Trials of a designed minibinder on a dioxygenase beta subunit

The most distinctive residue of this site is a glutamate, the only acidic side chain in a patch that is otherwise mostly nonpolar, with a few polar residues at its edges. The patch belongs to the beta subunit of an aromatic-ring-hydroxylating dioxygenase from Hyalangium sp., and the binder is a 65-residue helical minibinder. Every structure here, and every gain, loss or tie in binding, is a computational estimate and not a measurement.

Target sequence: MYDDALEVRHLAESLLYRYATCLDDGPLEHWPRCFTEGGHYRLIPRENLEQNVPVALMNCTSRQQLEECVTTLQRAHATVPYACRHLYTNIQIEQPRGGRTLVRANYAIYHTVEEGEVDLLSMGRLEARVLLDPQPLFERMDVIYEVCRLSGLKVYPL

Starting binder: SNKEEKEEFLKFVIKNVARQMGASEEQAKKAYDKFKKEFLKKDDVDFEELAYLTRELAKFFEENR

The glutamate is the target's Glu47. In the starting model, Arg55 on the binder's helix 3 forms a salt bridge with it and also reaches the target's Asn48, Gln51 and Val53. Elsewhere on helix 3, Phe47 packs against the target's Leu57, Tyr145, Cys148 and Leu150. Helix 1 lies across the target's Val55 to Asn59 stretch and reaches Leu153 and Val155. Each trial below is compared with the reference, meaning the best design so far.

1. The first trial combines Asn16Phe/Gln20Met/Arg55Glu. On helix 1, Asn16 hydrogen-bonds to the backbone of the target's Ala56 and Leu57, while Gln20 bonds to the backbone of Ala56 and packs on Val55, Ala56 and Asn59. Arg55 holds Glu47. The Asn16Phe/Gln20Met/Arg55Glu variant shows much poorer predicted binding, and the reference stays. The model finds no placement it trusts, so new contacts can't be read. One likely factor is charge, since Glu55 would face the target's Glu47 with like charge.

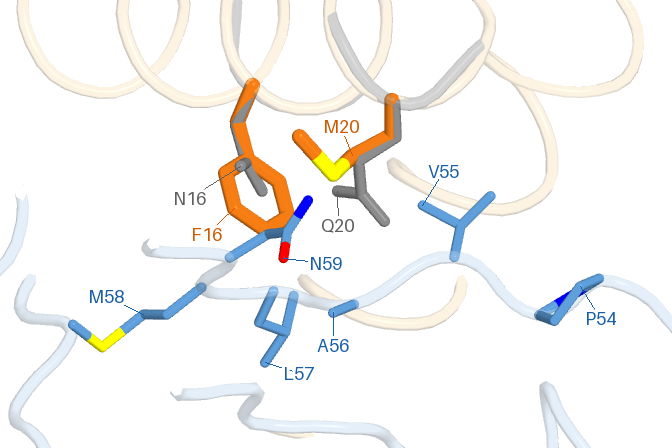
Close-up of Asn16Phe and Gln20Met laid onto the earlier design's pose, with the old side chains gray, the new ones orange, and the target's Pro54, Val55, Ala56, Leu57, Met58 and Asn59 blue. Dashes in these pictures mark polar contacts in a single prediction; some don't hold up in repeat predictions, and the text doesn't count them.

2. Next comes Val45Lys/Asp46Leu/Arg55Tyr. Val45, in the loop before helix 3, packs on the target's Leu153; its neighbor Asp46 has no lasting contact; Arg55 again holds Glu47. The triple replacement yields a binder that, compared to the reference, is predicted to grip the target less firmly, so the reference is kept. Once more the model gives no reliable placement. Tyrosine carries no positive charge, so loss of the salt bridge probably contributes, but the three changes can't be separated.

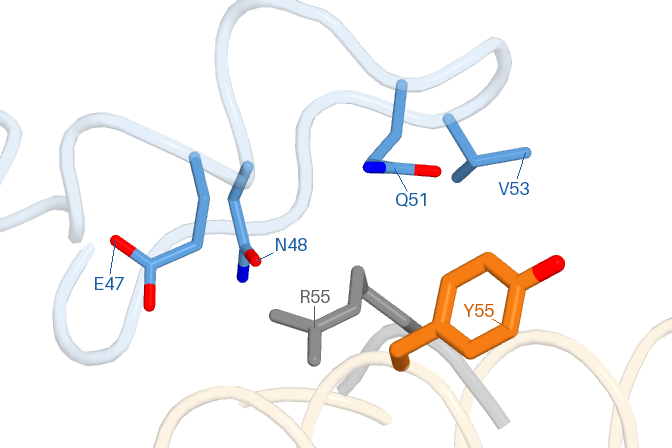
Close-up of Arg55Tyr with the target's Glu47, Asn48, Gln51 and Val53.

3. This trial makes Arg19Glu/Asp44His/Ala51Gln/Arg55Tyr. Arg19, on helix 1, grazes the target's Asn59 and Gln65; Asp44, in the loop, hydrogen-bonds to the backbone of Gly152; Ala51, on helix 3, packs on Pro45; Arg55 pairs with Glu47. The annotation for this binder is that the four changes together are predicted to make it bind the target worse, and the reference stands. Gln51 keeps Pro45 and adds a hydrogen bond to Tyr145, but His44 and Tyr55 hold nothing steadily. The lost polar contacts probably outweigh the added one.

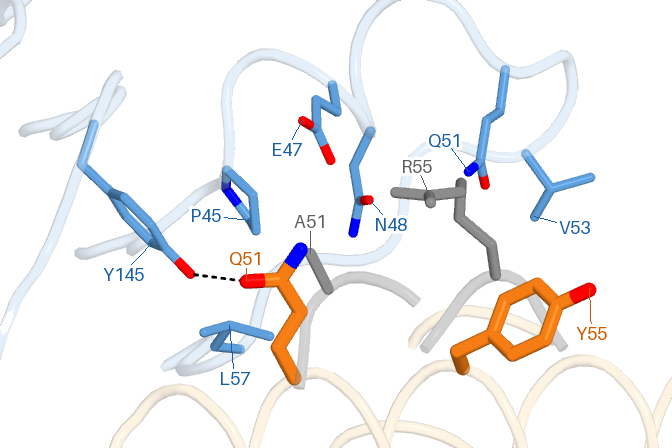
Close-up of Ala51Gln and Arg55Tyr with the target's Pro45, Glu47, Asn48, Gln51, Val53, Leu57 and Tyr145.

4. Here the edits are Glu5Leu/Asn16Gln/Phe47Leu. Glu5, near the start of helix 1, only brushes the target's His77; Asn16 bonds to the backbone of Ala56 and Leu57; Phe47 covers Leu57, Tyr145, Cys148 and Leu150, and its own backbone bonds to Tyr145. The triple variant is predicted to keep its affinity, and with no clear gain the reference is unchanged. Leu5 now packs on Ala76, Gln16 packs on Met58 and bonds to the backbone of Asn59, and Leu47 gives up only Leu57. Gains and losses may simply offset each other.

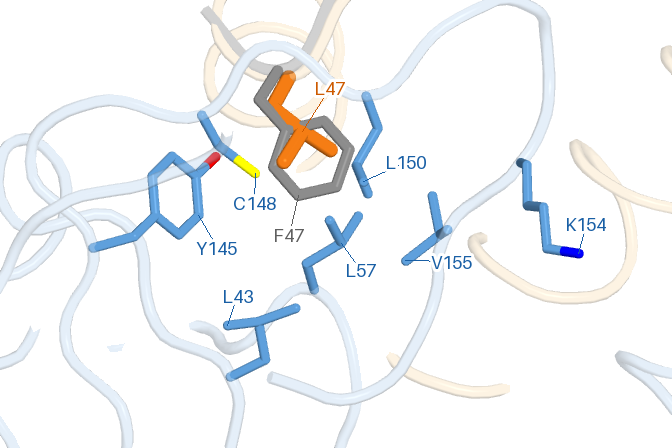
Close-up of Phe47Leu with the target's Leu43, Leu57, Tyr145, Cys148, Leu150, Lys154 and Val155.

5. A single replacement follows, Ala58Tyr, near the end of helix 3. Ala58 is too small to do more than graze the target's Val53 and Val55. Were the binder to take on Ala58Tyr, the result would be a large predicted improvement in binding, and this design becomes the reference. Tyr58 packs on Val53, Pro54 and Val55. The likely reason is size: a broad aromatic ring covers nonpolar surface that alanine leaves exposed. As the only change, it can take the credit.

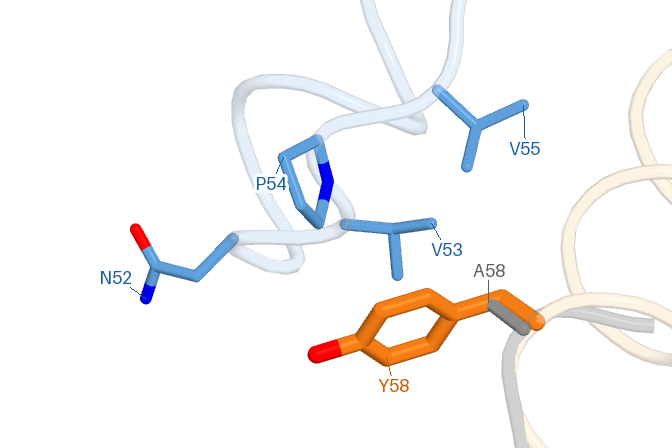
Close-up of Ala58Tyr with the target's Asn52, Val53, Pro54 and Val55.

6. On the new reference, the trial is Asp44Thr/Val45Ala/Tyr58Phe. Asp44 hydrogen-bonds to the target's Ser151 and to the backbone of Gly152; Val45 shares a backbone-to-backbone bond with Gly152; Tyr58 packs on Val53, Pro54 and Val55. When the three are introduced, the complex with the target is predicted to be weaker, and the reference stays. Phe58 keeps all three packing contacts, whereas Thr44 holds nothing and Ala45 only grazes Gly152 and Leu153. The visible losses are therefore in the loop, though a cost from the missing tyrosine hydroxyl can't be excluded.

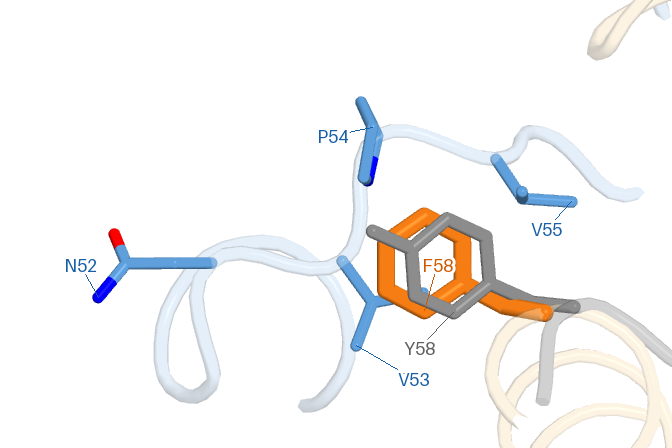
Close-up of Tyr58Phe with the target's Asn52, Val53, Pro54 and Val55.

7. This trial joins Glu8Phe/Asp46Thr/Phe47Leu/Ala51Gly. Glu8, on helix 1, has no steady contact; Asp46 grazes the target's Leu150 and Ser151; Phe47 packs broadly around Tyr145; Ala51 packs on Pro45. The four-replacement variant shows better predicted binding and becomes the reference. Phe8 packs on Thr72 and Ala76, and nearby Phe12 gains Thr72. Leu47 keeps Tyr145 but loses much of its other packing, and Asn16 loses its hydrogen bonds. Replacing an idle charge with a nonpolar ring plausibly helps, but no single change can be credited.

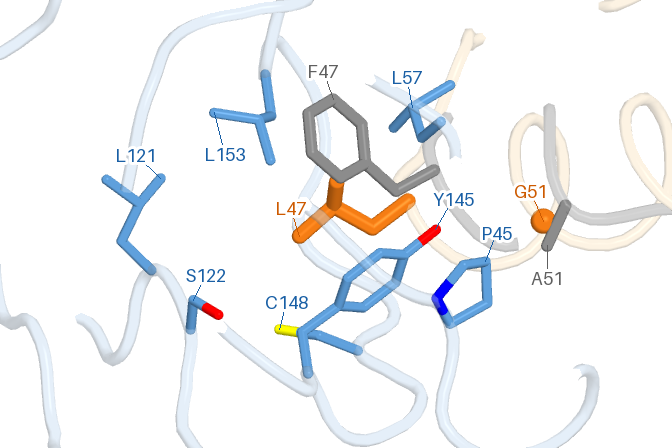
Close-up of Phe47Leu and Ala51Gly with the target's Pro45, Leu57, Leu121, Ser122, Tyr145, Cys148 and Leu153.

8. Now the edits are Glu5Trp/Leu47Lys/Thr54Ala. In this reference Glu5 forms a salt bridge with the target's Lys154, Leu47 packs on Tyr145, and Thr54, on helix 3, hydrogen-bonds to Asn48 and packs on Leu57. The set yields a binder that, compared to the reference, is predicted to grip the target far less firmly, so it is set aside. The whole pose shifts. Trp5 finds Leu150, Ser151, Gly152 and Val155, and Lys47 packs on Tyr145, Glu146 and Val147, but Ala54 cannot replace the hydrogen bond to Asn48. With the pose moved, the contacts don't identify a main cause.

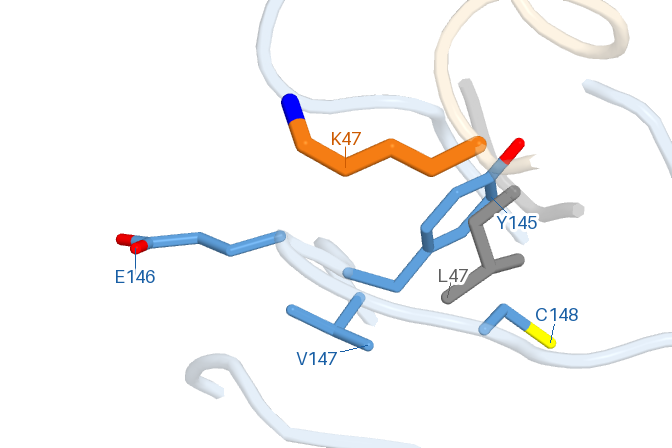
Close-up of Leu47Lys, the old binder laid onto the new pose, with the target's Tyr145, Glu146, Val147 and Cys148.

9. Asp44Lys is tried alone. In the current reference, Asp44 packs on the target's Ser151. The annotation for this binder is that Asp44Lys is predicted to make it bind the target no differently, and the reference is retained. Lys44 only grazes Ser151 and Gly152. Even a reversal of charge changes little here, which suggests that this loop position carries little of the predicted binding.

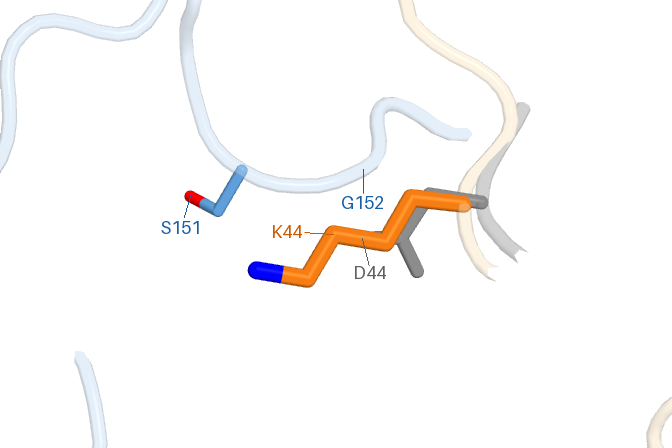
Close-up of Asp44Lys with the target's Ser151 and Gly152.

10. Three helix 1 edits come together: Phe9Ile/Lys15Gly/Asn16Gln. Phe9 packs on the target's His77, Lys154 and Val155; Lys15 grazes Glu68; Asn16 grazes Leu57 and Asn59. The triple variant is predicted to gain affinity, and it becomes the reference. Ile9 packs on Leu153 and Val155, Gly15 touches nothing steadily, and Gln16 packs on Met58 and hydrogen-bonds to the backbone of Asn59. The longer glutamine side chain probably helps make that contact, but the gain belongs to the set.

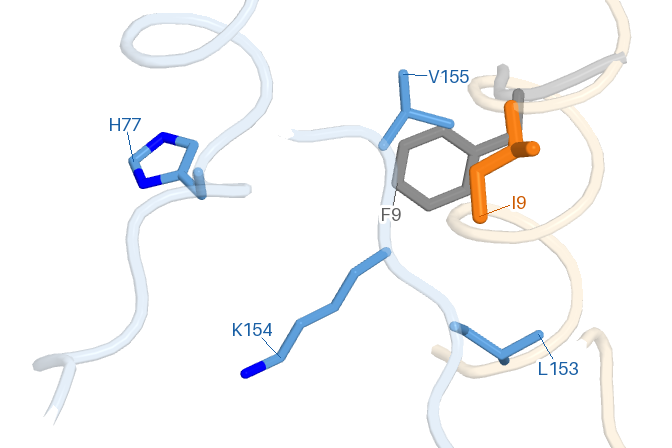
Close-up of Phe9Ile with the target's His77, Leu153, Lys154 and Val155.

11. Gly51Arg is another single replacement. Gly51, on helix 3, has no side chain to offer, but its backbone hydrogen-bonds to the target's Tyr145. Were the binder to take on Gly51Arg, the result would be a large predicted loss of binding, and the reference holds. Arg51 packs on Pro45, Glu47 and Val147 and forms a salt bridge with Glu47, yet the bond to Tyr145 is gone and Arg55 no longer packs on Val53. A large side chain probably crowds this spot, at a cost its new contacts don't repay.

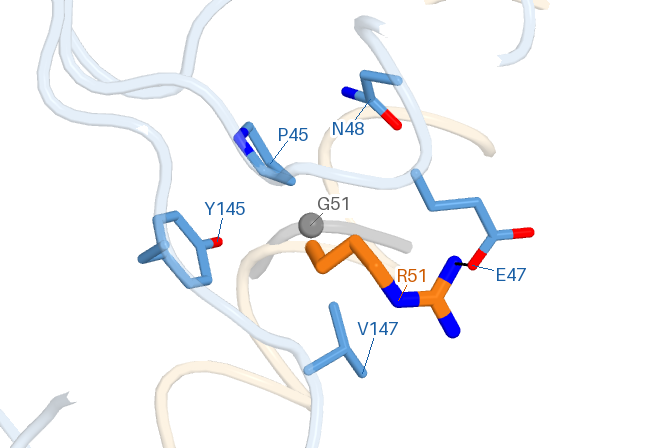
Close-up of Gly51Arg with the target's Pro45, Glu47, Asn48, Tyr145 and Val147.

12. The next set is Asn2Val/Phe12Leu/Gln20His/Val45Asn. Asn2 and Val45 make only light contacts near the target's Leu153. Phe12, on helix 1, packs on Met58, Cys69, Thr72 and Val155, and Gln20 bonds to the backbone of Ala56. When the four are introduced, the complex with the target is predicted to be much weaker, and the reference remains. Val2 gains Leu153, and His20 bonds to Asn59 and to the backbone of Pro54, but Leu12 loses every steady contact. Losing the large ring at position 12 is a plausible contributor.

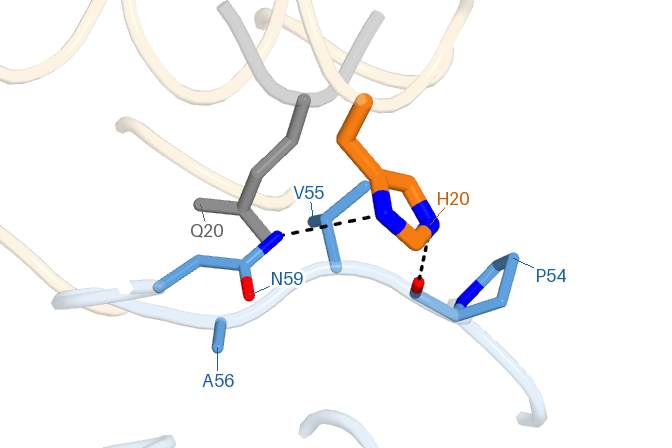
Close-up of Gln20His with the target's Pro54, Val55, Ala56 and Asn59.

13. This trial combines Ile9Val/Phe12Val/Thr46Val/Leu50Tyr. Ile9 packs on the target's Leu153 and Val155, Phe12 on its four-residue pocket, Thr46 on Leu150, and Leu50, on helix 3, on Leu57. The four-replacement variant shows much poorer predicted binding, and the reference is kept. Val9 packs only on Lys154, Val46 moves to Arg149, and Tyr50 adds Val155 to Leu57. Val12 touches nothing steadily, probably because it is too small to fill the space of phenylalanine.

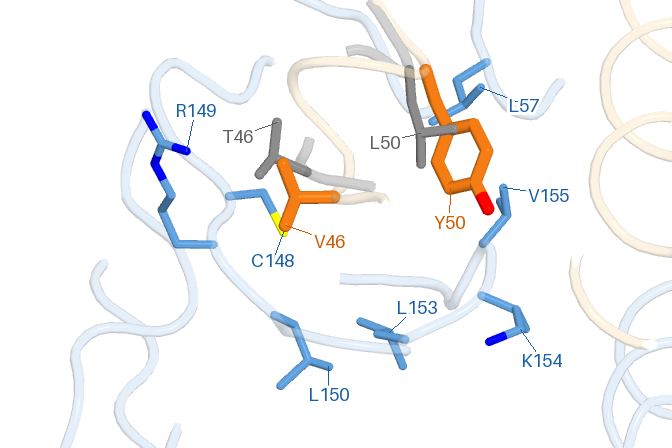
Close-up of Thr46Val and Leu50Tyr with the target's Leu57, Cys148, Arg149, Leu150, Leu153, Lys154 and Val155.

14. Here the edits are Asp44Glu/Leu47Gln/Leu50Tyr/Arg55Val. Asp44 touches the target's Ser151 and the backbone of Gly152, Leu47 packs on Tyr145, Leu50 packs on Leu57, and Arg55 holds Glu47 and Asn48. The set yields a binder that, compared to the reference, is predicted to grip the target less firmly, and it isn't carried forward. Gln47 adds a bond to the backbone of Leu121 and packing on Leu150, and Tyr50 adds a bond to the backbone of Leu153. Val55 keeps only Val53, and a nonpolar side chain cannot pair with Glu47, which may explain part of the loss.

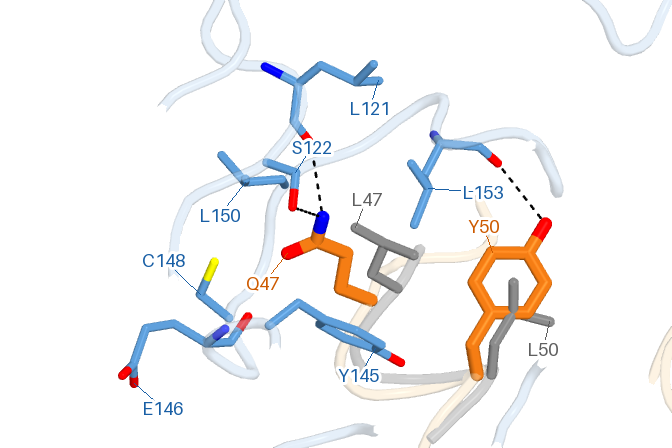
Close-up of Leu47Gln and Leu50Tyr with the target's Leu121, Ser122, Tyr145, Glu146, Cys148, Leu150 and Leu153.

15. Asn2Ile/Leu47Val/Arg55Tyr is next. Asn2 grazes the target's Leu153, Leu47 packs on Tyr145, and Arg55 forms its salt bridge with Glu47. The annotation for this binder is that the three changes are predicted to make it bind the target worse, and the reference stands. Val47 actually gains packing on Cys148 and Leu150, while Ile2 holds nothing and Tyr55 keeps only Val53. The lost charge pairing is again a reasonable suspect, though not an isolated one.

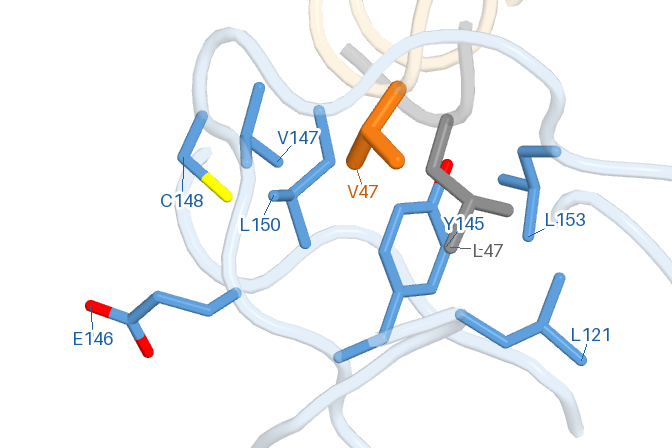
Close-up of Leu47Val with the target's Leu121, Tyr145, Glu146, Val147, Cys148, Leu150 and Leu153.

16. Three neighbors on helix 1 change: Phe12Ile/Gln16Phe/Val17Ile. Phe12 fills the space between the target's Met58, Cys69, Thr72 and Val155; Gln16 packs on Met58 and bonds to the backbone of Asn59; Val17 packs on Val55. The triple variant is predicted to lose affinity, and the reference is unchanged. Ile17 keeps Val55, and Phe16 packs on Met58 and Cys69, but it has no polar group to replace the bond to Asn59. Ile12 only grazes Val155. Either loss could contribute.

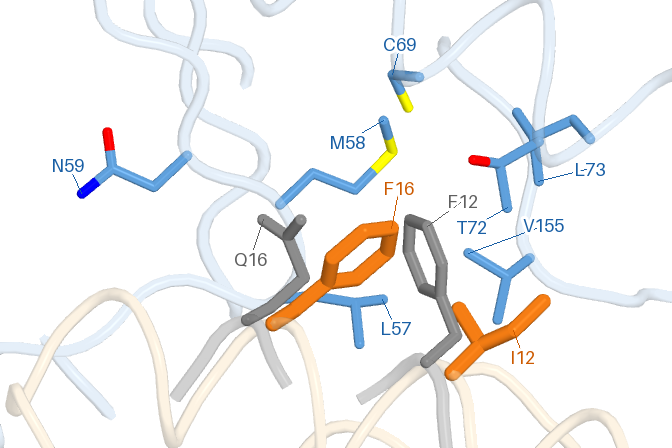
Close-up of Phe12Ile and Gln16Phe with the target's Leu57, Met58, Asn59, Cys69, Thr72, Leu73 and Val155.

17. This trial makes Gln20Met/Glu48Asp/Leu50Ile/Arg55Met. Gln20 bonds to the backbone of the target's Ala56, Glu48, on helix 3, packs on Val147, Leu50 packs on Leu57, and Arg55 holds Glu47. Were the binder to take on these four, the result would be a large predicted loss of binding, so the reference stays. The pose shifts, and Phe8 loses Thr72 and Ala76. Asp48 gains a salt bridge with Arg149 and Ile50 keeps Leu57, but Met20 and Met55 cannot make the polar contacts of the residues they replace, a likely part of the cost.

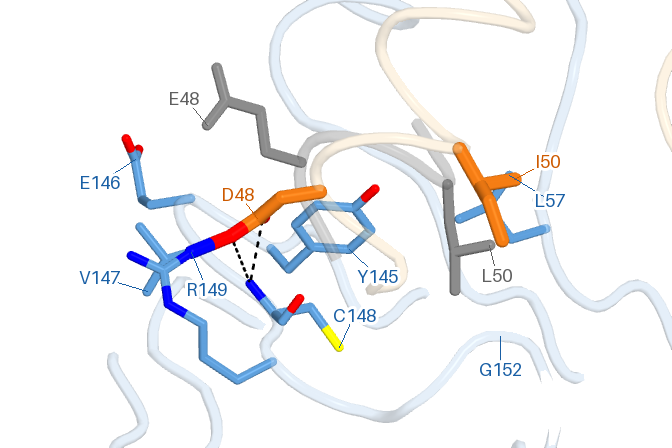
Close-up of Glu48Asp and Leu50Ile with the target's Leu57, Tyr145, Glu146, Val147, Cys148, Arg149 and Gly152.

18. The edits are Phe8Gln/Arg19Asn/Thr46Ala/Leu47Val. Phe8 packs on the target's Thr72, Leu73 and Ala76, Arg19 hydrogen-bonds to Gln65, Thr46 packs on Leu150, and Leu47 packs on Tyr145. When the four are introduced, the complex with the target is predicted to be weaker, and the reference remains. Val47 gains Cys148 and Leu150, but Gln8 keeps only Ala76, Asn19 loses Gln65, and Ala46 just grazes Leu150. Shorter side chains at 19 and 46 probably reach less well, though the shares can't be divided.

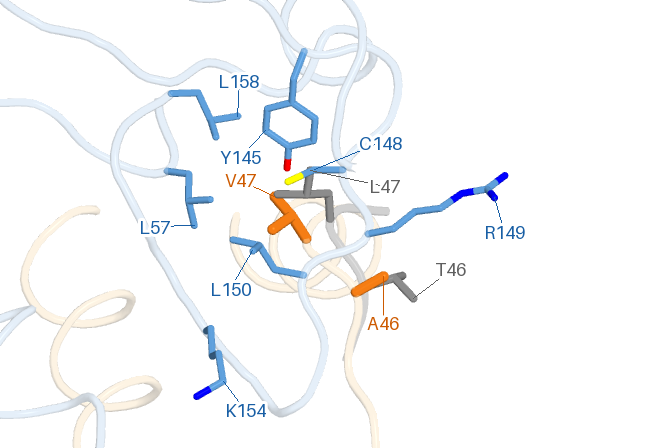
Close-up of Thr46Ala and Leu47Val with the target's Leu57, Tyr145, Cys148, Arg149, Leu150, Lys154 and Leu158.

19. Phe8Leu is tried by itself. Phe8 packs on the target's Thr72, Leu73 and Ala76. The Phe8Leu variant shows essentially unchanged predicted binding, and the reference is kept. Leu8 holds only Ala76, while Phe12 gains Leu73 and Leu50 gains Val155. Leucine is also nonpolar, so it probably suits this surface nearly as well, with neighbors making up some of the lost contact.

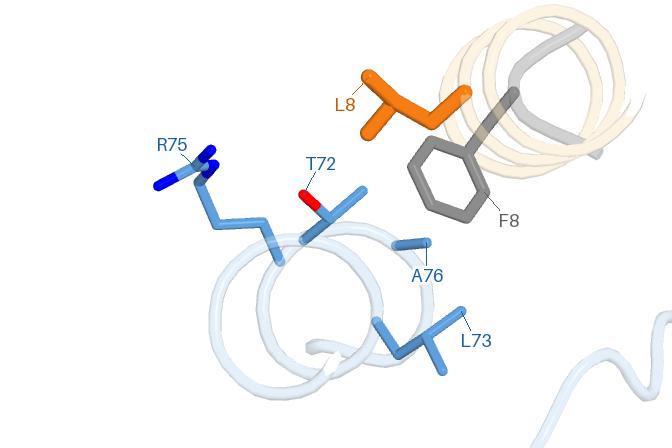
Close-up of Phe8Leu with the target's Thr72, Leu73, Arg75 and Ala76.

The overall best is the design from trial 10. It carries Glu8Phe, Phe9Ile, Lys15Gly, Asn16Gln, Asp46Thr, Phe47Leu, Ala51Gly and Ala58Tyr, and its predicted binding is far better than that of the start.

Final binder: SNKEEKEFILKFVIGQVARQMGASEEQAKKAYDKFKKEFLKKDDVTLEELGYLTRELYKFFEENR

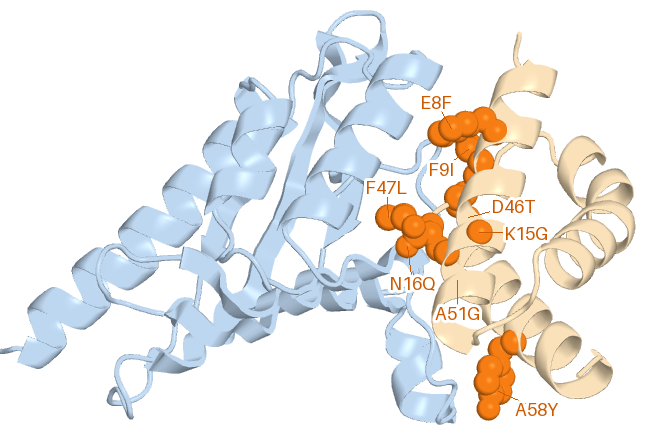
The whole final complex, with the target pale blue, the binder pale orange, and the side chains that differ from the start shown as orange spheres.

What this target wants, as far as the predictions go, is a mostly nonpolar binder face with a few well-placed polar contacts. The clearest lesson is position 58, where a large aromatic ring over the target's Val53, Pro54 and Val55 brings a large gain on its own. Position 51 needs to stay small: arginine alone is very costly there, and glutamine appears only in a weaker combination.

On helix 1, position 8 favors a nonpolar side chain, with phenylalanine and leucine nearly equal. Position 12 favors phenylalanine; leucine, valine and isoleucine all lose its packing and occur only in weaker sets. Glutamine is favored at 16 and 20, where it can hydrogen-bond to the target's backbone, and isoleucine suits position 9.

On helix 3, arginine at 55 answers the target's Glu47, and all five trials that remove it are weaker, although other changes always came with it. Leucine serves well at 47 and 50. Valine, glutamine and lysine at 47, and tyrosine and isoleucine at 50, appear only in weaker sets, sometimes despite added contacts. The loop at 44 is more forgiving, since lysine alone costs almost nothing.

The predictions therefore favor avoiding bulk at 51, a lost positive charge at 55, and a shrunken side chain at 12. They also warn that a new contact, even a salt bridge, need not mean tighter predicted binding.